Student: The target is a ParB-like nuclease domain-containing protein from Pseudonocardiaceae.

Target sequence: MRRHPPTHRSCQTFRFAAWQWCLDTAEELIRADGEAAATFYPKGGITTLDPLLPLEPARPGFMRLIVIEIDHDYAMTQTNLAKPIIVAPVAPEKGDNGVIVIDGWHRVYRARKEGREHLPTYLLTPYAEKASRIPVFIG

Starting minibinder sequence: SALENFMRAVISRLEDEAKDMSIPELRKVIEILKEQARRSRVMRESFEELVRIAQRYLRAKMAAQ

The predicted pose of the binder on its target:
């Protein structure tokens, strides 16, 4: 098993804090390894993500601790809500159920703007999450 | 709240990884977190908290040499 896939010229990535994931690797793992790579939820709940989304205009006196940048026009016109989003566990070894969306934030935004509470979702296993990471110290 | 739970998970992951990082690796993580704090007015306090945590682990590793 590879410790980290080679860098691709077109690898799409998601970054948060000190971590980065290769989305192409995550998708390949899901395709190749099935349930070893991810659990599929046809109706994954997404309403707990609302605090991370710019669902309302900026407000004086409010501070969001984490805000995902969203292109409203792209989200509402160019996304396919049938394509599953990908979420990664953050601290599963501690029994924490916290996850982060690594692919599909624009689909989440659109779904919430349209009043939907669910999207098809792949939850990566701890194995696939680690295998999808791009180390900050390559070389 | 959901944000507090998320940040607790992020802190927990940072602490677990910091325990196994070398000093050079942990210095690089600190640099990345500081840059994130500088670039984001909204998340500055959160990233600064992560910096303080990582610095605590760095000091402990340096003291153990």
């Amino acid at each position: 098993m590879r410790r980290h896939p080679p860098t691709h010229r077109s690898c799409q990535t998601f970054r948060f804090a000190a971590w980065q994931w290769c989305l192409d690797t995550a998708e390949e793992l899901i395709r190749a390894d099935g349930e070893a790579a991810a659990t599929f939820y046809p109706k994954g709940g997404i309403t707990t993500l609302d605090p991370l989304l710019p669902l309302e205009p900026a407000r004086p006196g409010f501070m969001r601790l984490i805000v995902i940048e969203i292109d409203h026009d792209y989200a509402m016109t160019q996304t396919n809500l049938a394509k599953p989003i990908i979420v990664a566990p953050v601290a599963p070894e501690k029994g924490d159920n916290g996850v982060i969306v690594i692919d599909g934030w624009h689909r989440v935004y659109r779904a919430r703007k349209e009043g939907r509470e669910h999207l098809p979702t792949y939850l990566l296993t701890p194995y696939a999450e680690k295998a999808s990471r791009i180390p900050v110290f390559i070389g | 709240s959901a944000l507090e739970n998320f940040m607790r998970a992020v802190i927990s992951r940072l602490e677990d990884e910091a325990k196994d990082m070398s000093i050079p690796e942990l210095r690089k993580v600190i640099e990345i977190l500081k840059e994130q704090a500088r670039r984001s007015r909204v998340m500055r306090e959160s990233f600064e908290e992560l910096v303080r945590i990582a610095q605590r682990y760095l000091r402990a590793k340096m003291a153990a040499q």

Tutor: None of these binders has been made or tested, so the structures and binding effects are all predictions.

Student: With the starting design as the template, what does A9F do? The binder's A9, in helix 1, rests against the target's V90.

Tutor: It is predicted to bind far worse, and no reliable bound arrangement emerges. The space beside V90 probably fits a methyl group but not a phenyl ring.

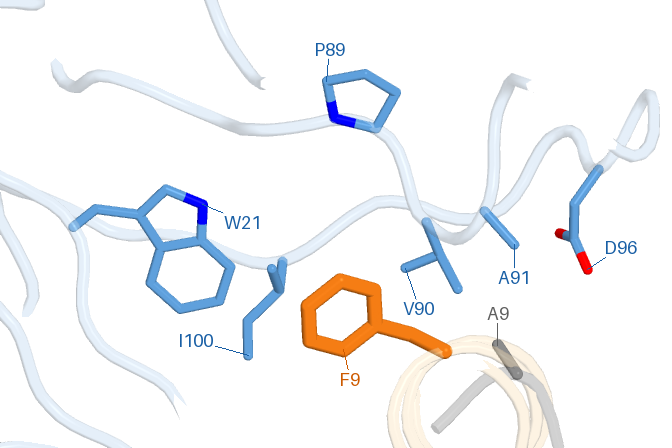
A9F near the target's P89, V90 and A91, with the old side chain gray, the new one orange and target residues blue. Dashes in these pictures mark polar contacts in a single prediction; the text goes by what most predictions agree on, which may be fewer bonds.

Student: What about F6D? The binder's F6, also in helix 1, lies against the target's F16, I66 and I100.

Tutor: It ranks about level with the template, which stays. The aspartate only grazes the target's G98 and V99, but the binder's R13 and Q36 gain hydrogen bonds to the target backbone at P89 and A17, respectively. Those may offset the lost packing, or the ring may contribute little to begin with.

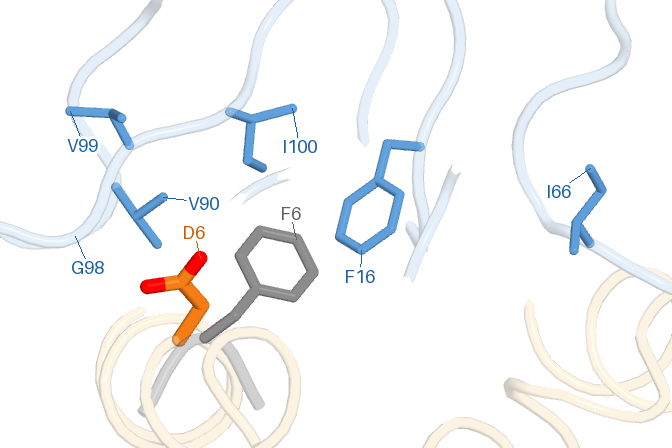
F6D among the target's F16, I66, G98, V99 and I100.

Student: Further along helix 1, E17 touches and hydrogen-bonds to the target's W19, and forms a salt bridge with its R133. How does E17W fare?

Tutor: It comes out far behind in the prediction, with no convincing placement on the target. Tryptophan removes the negative charge and adds considerable bulk, and either could disrupt this polar contact.

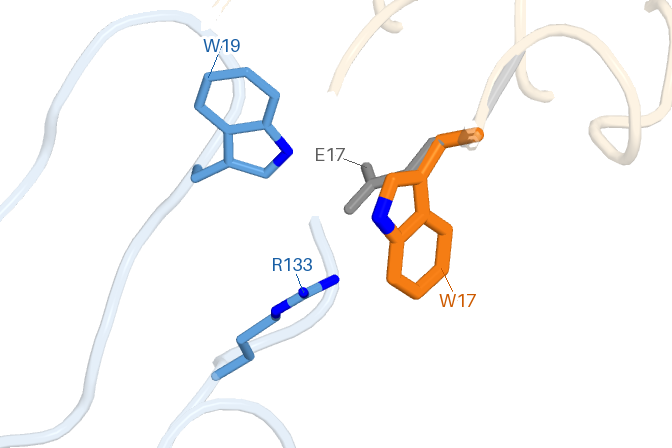
E17W laid onto the template's pose, beside the target's W19 and R133.

Student: In helix 3, the binder's M43 meets the target's L65 and I66. What happens with M43F?

Tutor: That variant ranks lower, and its position on the target is uncertain. Both side chains are hydrophobic, so shape may be the issue: a rigid ring cannot adapt as methionine can.

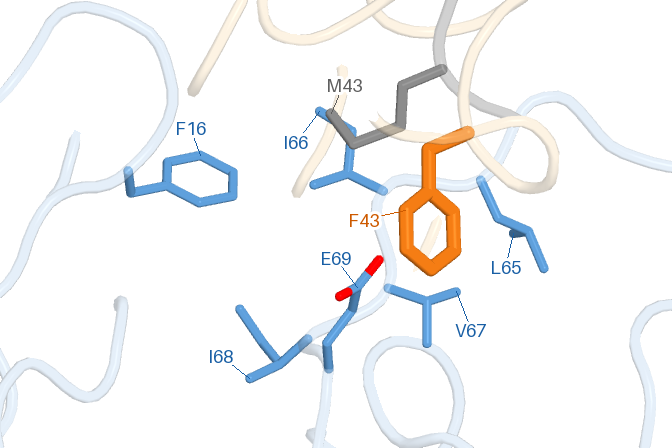
M43F near the target's F16, L65, I66 and V67.

Student: And E25F, in helix 2, where the glutamate leans on the target's F137?

Tutor: The change is predicted to diminish binding. Pairing two aromatic rings sounds attractive, but the modelled complex is too uncertain for its contacts to explain the result.

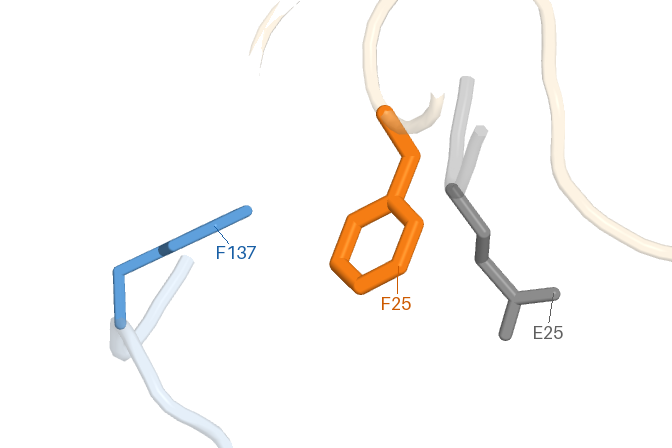
E25F beside the target's F137.

Student: L33R is in the same helix, at a leucine that touches the target's A17. How does it compare?

Tutor: It scores far below the template and has no dependable bound structure. A long, charged side chain probably suits this small nonpolar contact poorly, and it might also disturb the packing of the binder's own helices.

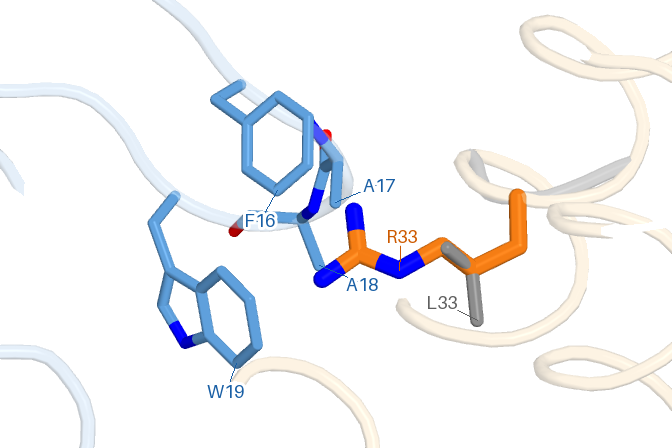
L33R superimposed on the template's pose, near the target's F16, A17, A18 and W19.

Student: Back in helix 1, R13 lies against the target's W19 and V90 and forms a salt bridge with its E129, though the target's positive R133 is close. What does R13N do?

Tutor: It ranks far lower, and the binder finds no clear seat. Asparagine is short and neutral, so it likely loses both the salt bridge and the packing that arginine's long side chain supplies.

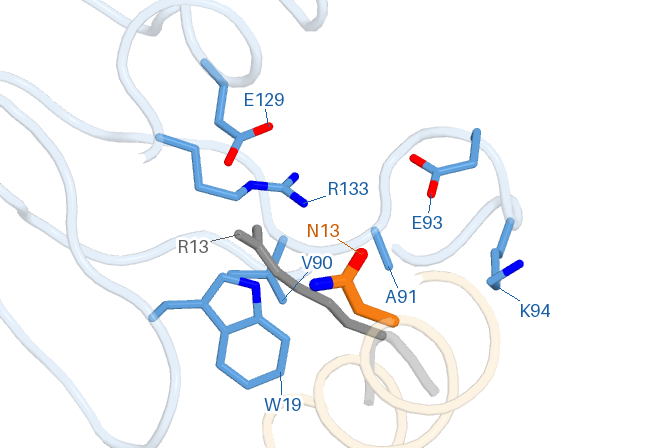
R13N with the target's W19, V90, E129 and R133.

Student: What about F6L, replacing the ring that contacts the target's F16, I66 and I100?

Tutor: It is predicted to bind better and becomes the template. Leucine keeps the contacts with F16 and I100 while giving up I66. Elsewhere, the binder's R8 gains a salt bridge with the target's D96, and its A9 and R13 meet the target's G98 and R133. A smaller hydrophobic residue may let helix 1 settle more comfortably while still covering the patch.

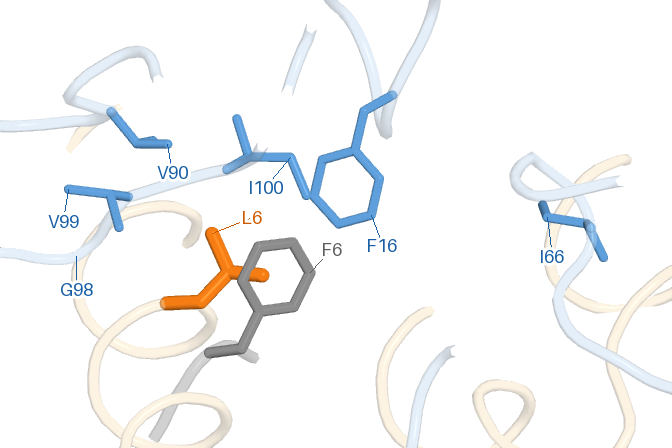
F6L among the target's F16, I66, G98 and I100.

Student: With L6 in place, the binder's V10 touches the target's W19 from the next turn of the helix. How does V10A do?

Tutor: It comes out ahead, so the template now carries F6L and V10A. Alanine still reaches W19, while the binder's E17 stops packing against that ring but keeps its hydrogen bond. No added contact explains the gain; perhaps this spot is simply tight for a branched side chain.

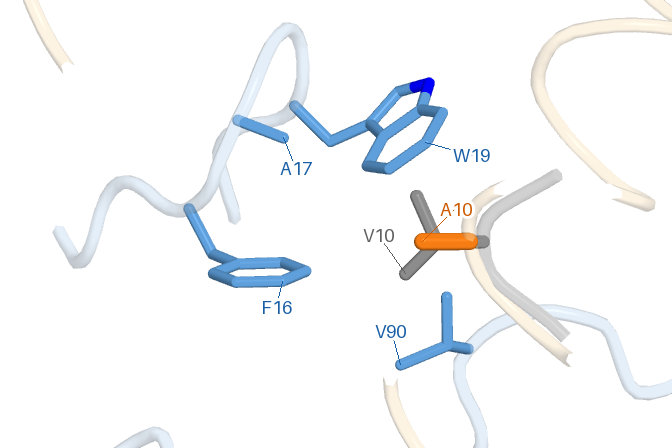
V10A near the target's F16, W19 and V90.

Student: Then what does E17H do, given that the glutamate now offers just that hydrogen bond to the target's W19?

Tutor: It scores below the template. Histidine also hydrogen-bonds to W19, and the binder's Q36 gains a bond to the backbone of the target's A17, so the contacts don't account for the drop. Losing a negative charge near the target's R133 is a plausible cause.

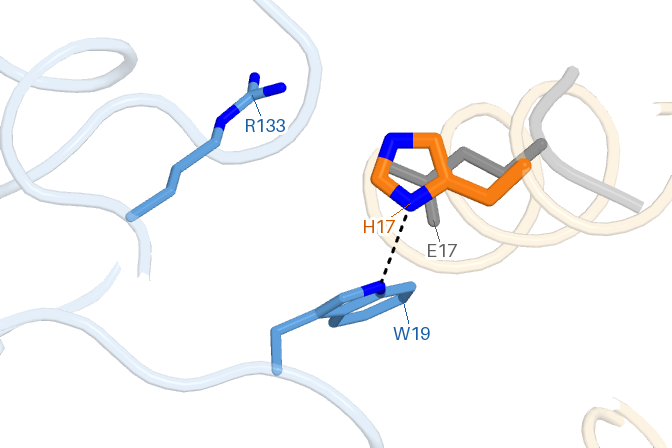
E17H beside the target's W19 and R133.

Student: The binder's R13 now touches the target's W19, V90 and R133, hydrogen-bonds to the V90 backbone and pairs with E129. What about R13H?

Tutor: The variant is predicted to bind far worse, with no trustworthy arrangement of the complex. Like asparagine, histidine probably lacks the reach and the steady positive charge to serve all those partners.

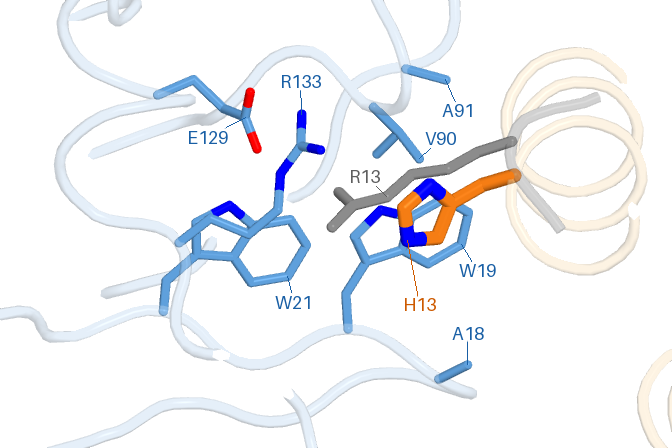
R13H with the target's W19, V90, E129 and R133.

Student: How does E17I compare, again replacing the glutamate bonded to the target's W19?

Tutor: It ranks far lower than the template. Isoleucine rests against W19, and the binder's M21 and V29 pick up the target's F137, but the hydrogen bond is gone. Nonpolar contact seems a poor substitute for that bond and the charge.

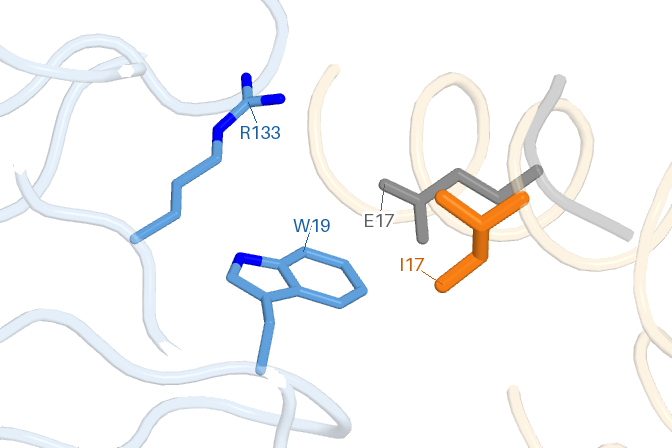
E17I next to the target's W19 and R133.

Student: Early in helix 1, N5 only brushes the target's loop at D96, N97 and G98. What does N5K do?

Tutor: Predicted binding is essentially unchanged, so the template keeps N5. Lysine lies against N97, while the binder's S12 and Q36 gain hydrogen bonds to the target's D96 and A17 backbone, respectively. The lysine forms no salt bridge with D96, which suggests a peripheral position.

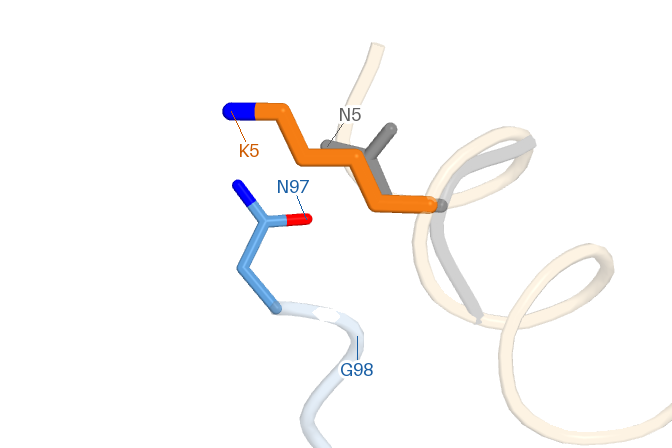
N5K beside the target's N97 and G98.

Student: And A10Y, at the helix 1 alanine that touches the target's W19?

Tutor: It comes out far behind. Tyrosine contacts the target's F16, W19 and V90, and there are gains elsewhere, including a salt bridge from the binder's E17 to the target's R133. However, the binder's R13 loses its bond to the V90 backbone, and its F47 leaves F16. The ring may wedge the surfaces out of register, which fits alanine outranking valine here.

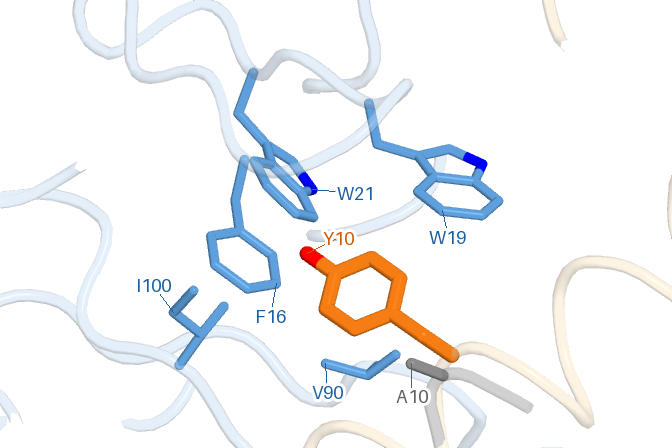
A10Y among the target's F16, W19 and V90.

Student: The binder's L14, a turn further on, also lies against the target's W19. How does L14K fare?

Tutor: It is predicted to diminish binding sharply, leaving no well-defined complex. Lysine probably puts a charge where the tryptophan needs hydrophobic cover.

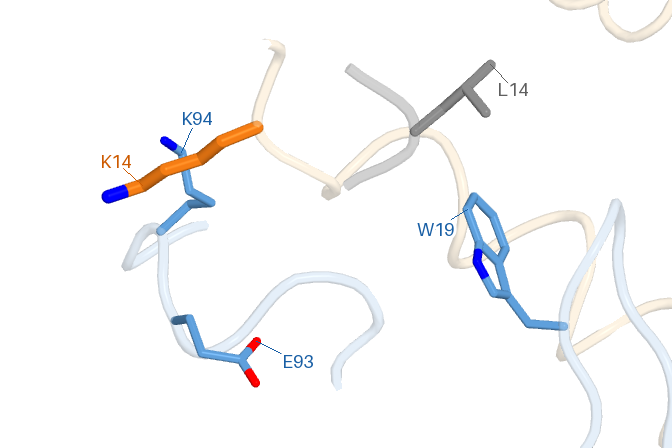
L14K laid onto the template's pose, with the target's W19, E93 and K94.

Student: The binder's M21 sits in the loop after helix 1 and has no consistent contact with the target. What happens with M21W?

Tutor: It ranks higher and joins F6L and V10A in the template. The tryptophan reaches the target's A18 and F137. The binder's N5 and V29 now meet the target's N97 and F137, and its E17 regains the salt bridge with R133. In exchange, the binder's A9 and A10 lose touch with the target's G98 and W19, and its R13 loses the backbone bond. Covering more nonpolar surface with the broad ring likely outweighs those losses.

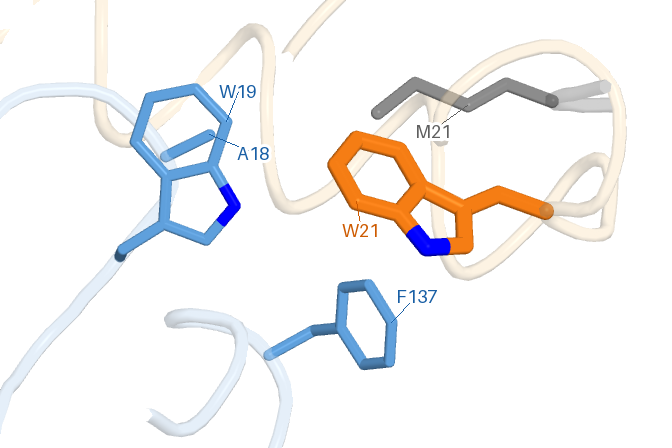
M21W near the target's A18, W19 and F137.

Student: In this template, M43 in helix 3 rests on the target's F16. What does M43V do?

Tutor: It scores about the same and is not carried forward. Valine touches the target's I66 instead. The binder's M7 and S12 gain contacts with the target's F16 and K94, while its N5 leaves N97. This looks like an even trade at a site that accepts a small aliphatic residue more readily than a ring.

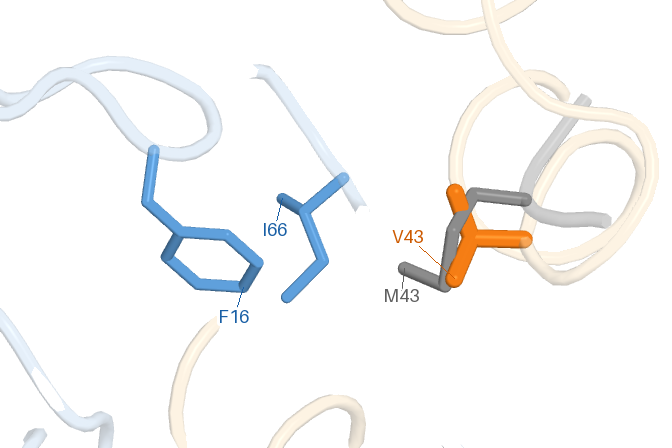
M43V with the target's F16 and I66.

Student: What about E25W, where the helix 2 glutamate still touches the target's F137?

Tutor: The prediction is roughly a tie, and E25 stays. The new ring contacts the target's P135 and F137, but the binder's W21 and V29 both lose F137, and some helix 1 contacts shift. It may merely take over surface that its neighbours already cover.

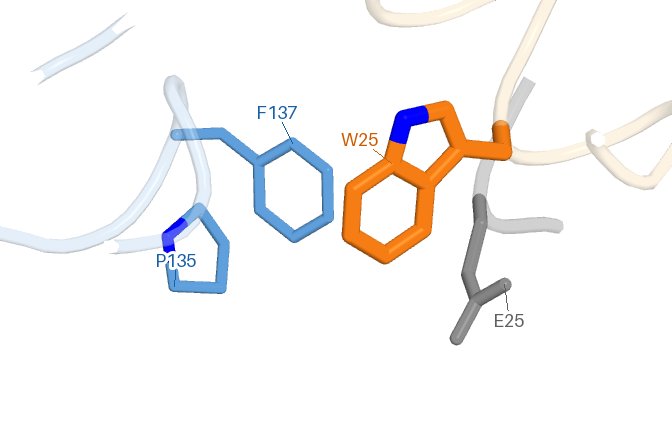
E25W beside the target's P135 and F137.

Student: And E17F, with the glutamate now bonded to the target's W19 and paired with its R133?

Tutor: That variant is predicted to bind far worse. Phenylalanine sits against W19 but makes neither polar interaction. Small gains elsewhere, such as the binder's A2 meeting the target's T48, apparently cannot compensate.

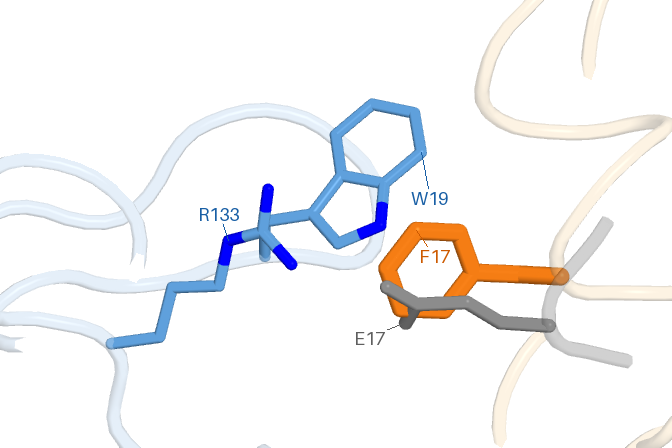
E17F next to the target's W19 and R133.

Student: Which design ranks highest overall?

Tutor: The one carrying F6L, V10A and M21W. It is predicted to bind far better than the start, and its interface is modelled with confidence.

Its sequence is: SALENLMRAAISRLEDEAKDWSIPELRKVIEILKEQARRSRVMRESFEELVRIAQRYLRAKMAAQ

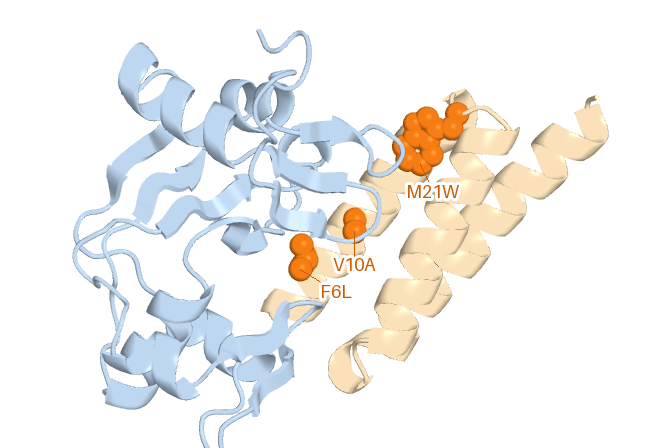
The whole final complex, with the target pale blue, the binder pale orange and the side chains changed by F6L, V10A and M21W as orange spheres.

Student: So what does this target want from a binder?

Tutor: The predictions favor a helix 1 that fits closely against the target's F16, W19, V90 and I100. On the binder, that means leucine at 6, small alanines at 9 and 10, and a hydrophobic leucine at 14. They also favor two charged residues on that helix: arginine at 13, which packs against the target and reaches its E129, and glutamate at 17, which engages its W19 and R133.

Beyond helix 1, they favor tryptophan at binder position 21 to cover the target's A18 and F137, leucine at 33 against its A17, and methionine or valine at 43. Lysine at 5 and aromatic rings at 25 bring no predicted gain.

The things to avoid in the binder are rings at 9, 10 and 43, positive charges at 14 and 33, shorter side chains at 13, and replacing the glutamate at 17, especially with something hydrophobic. A bigger side chain appears to help where there is uncovered surface within reach, and to hurt where the fit is already close.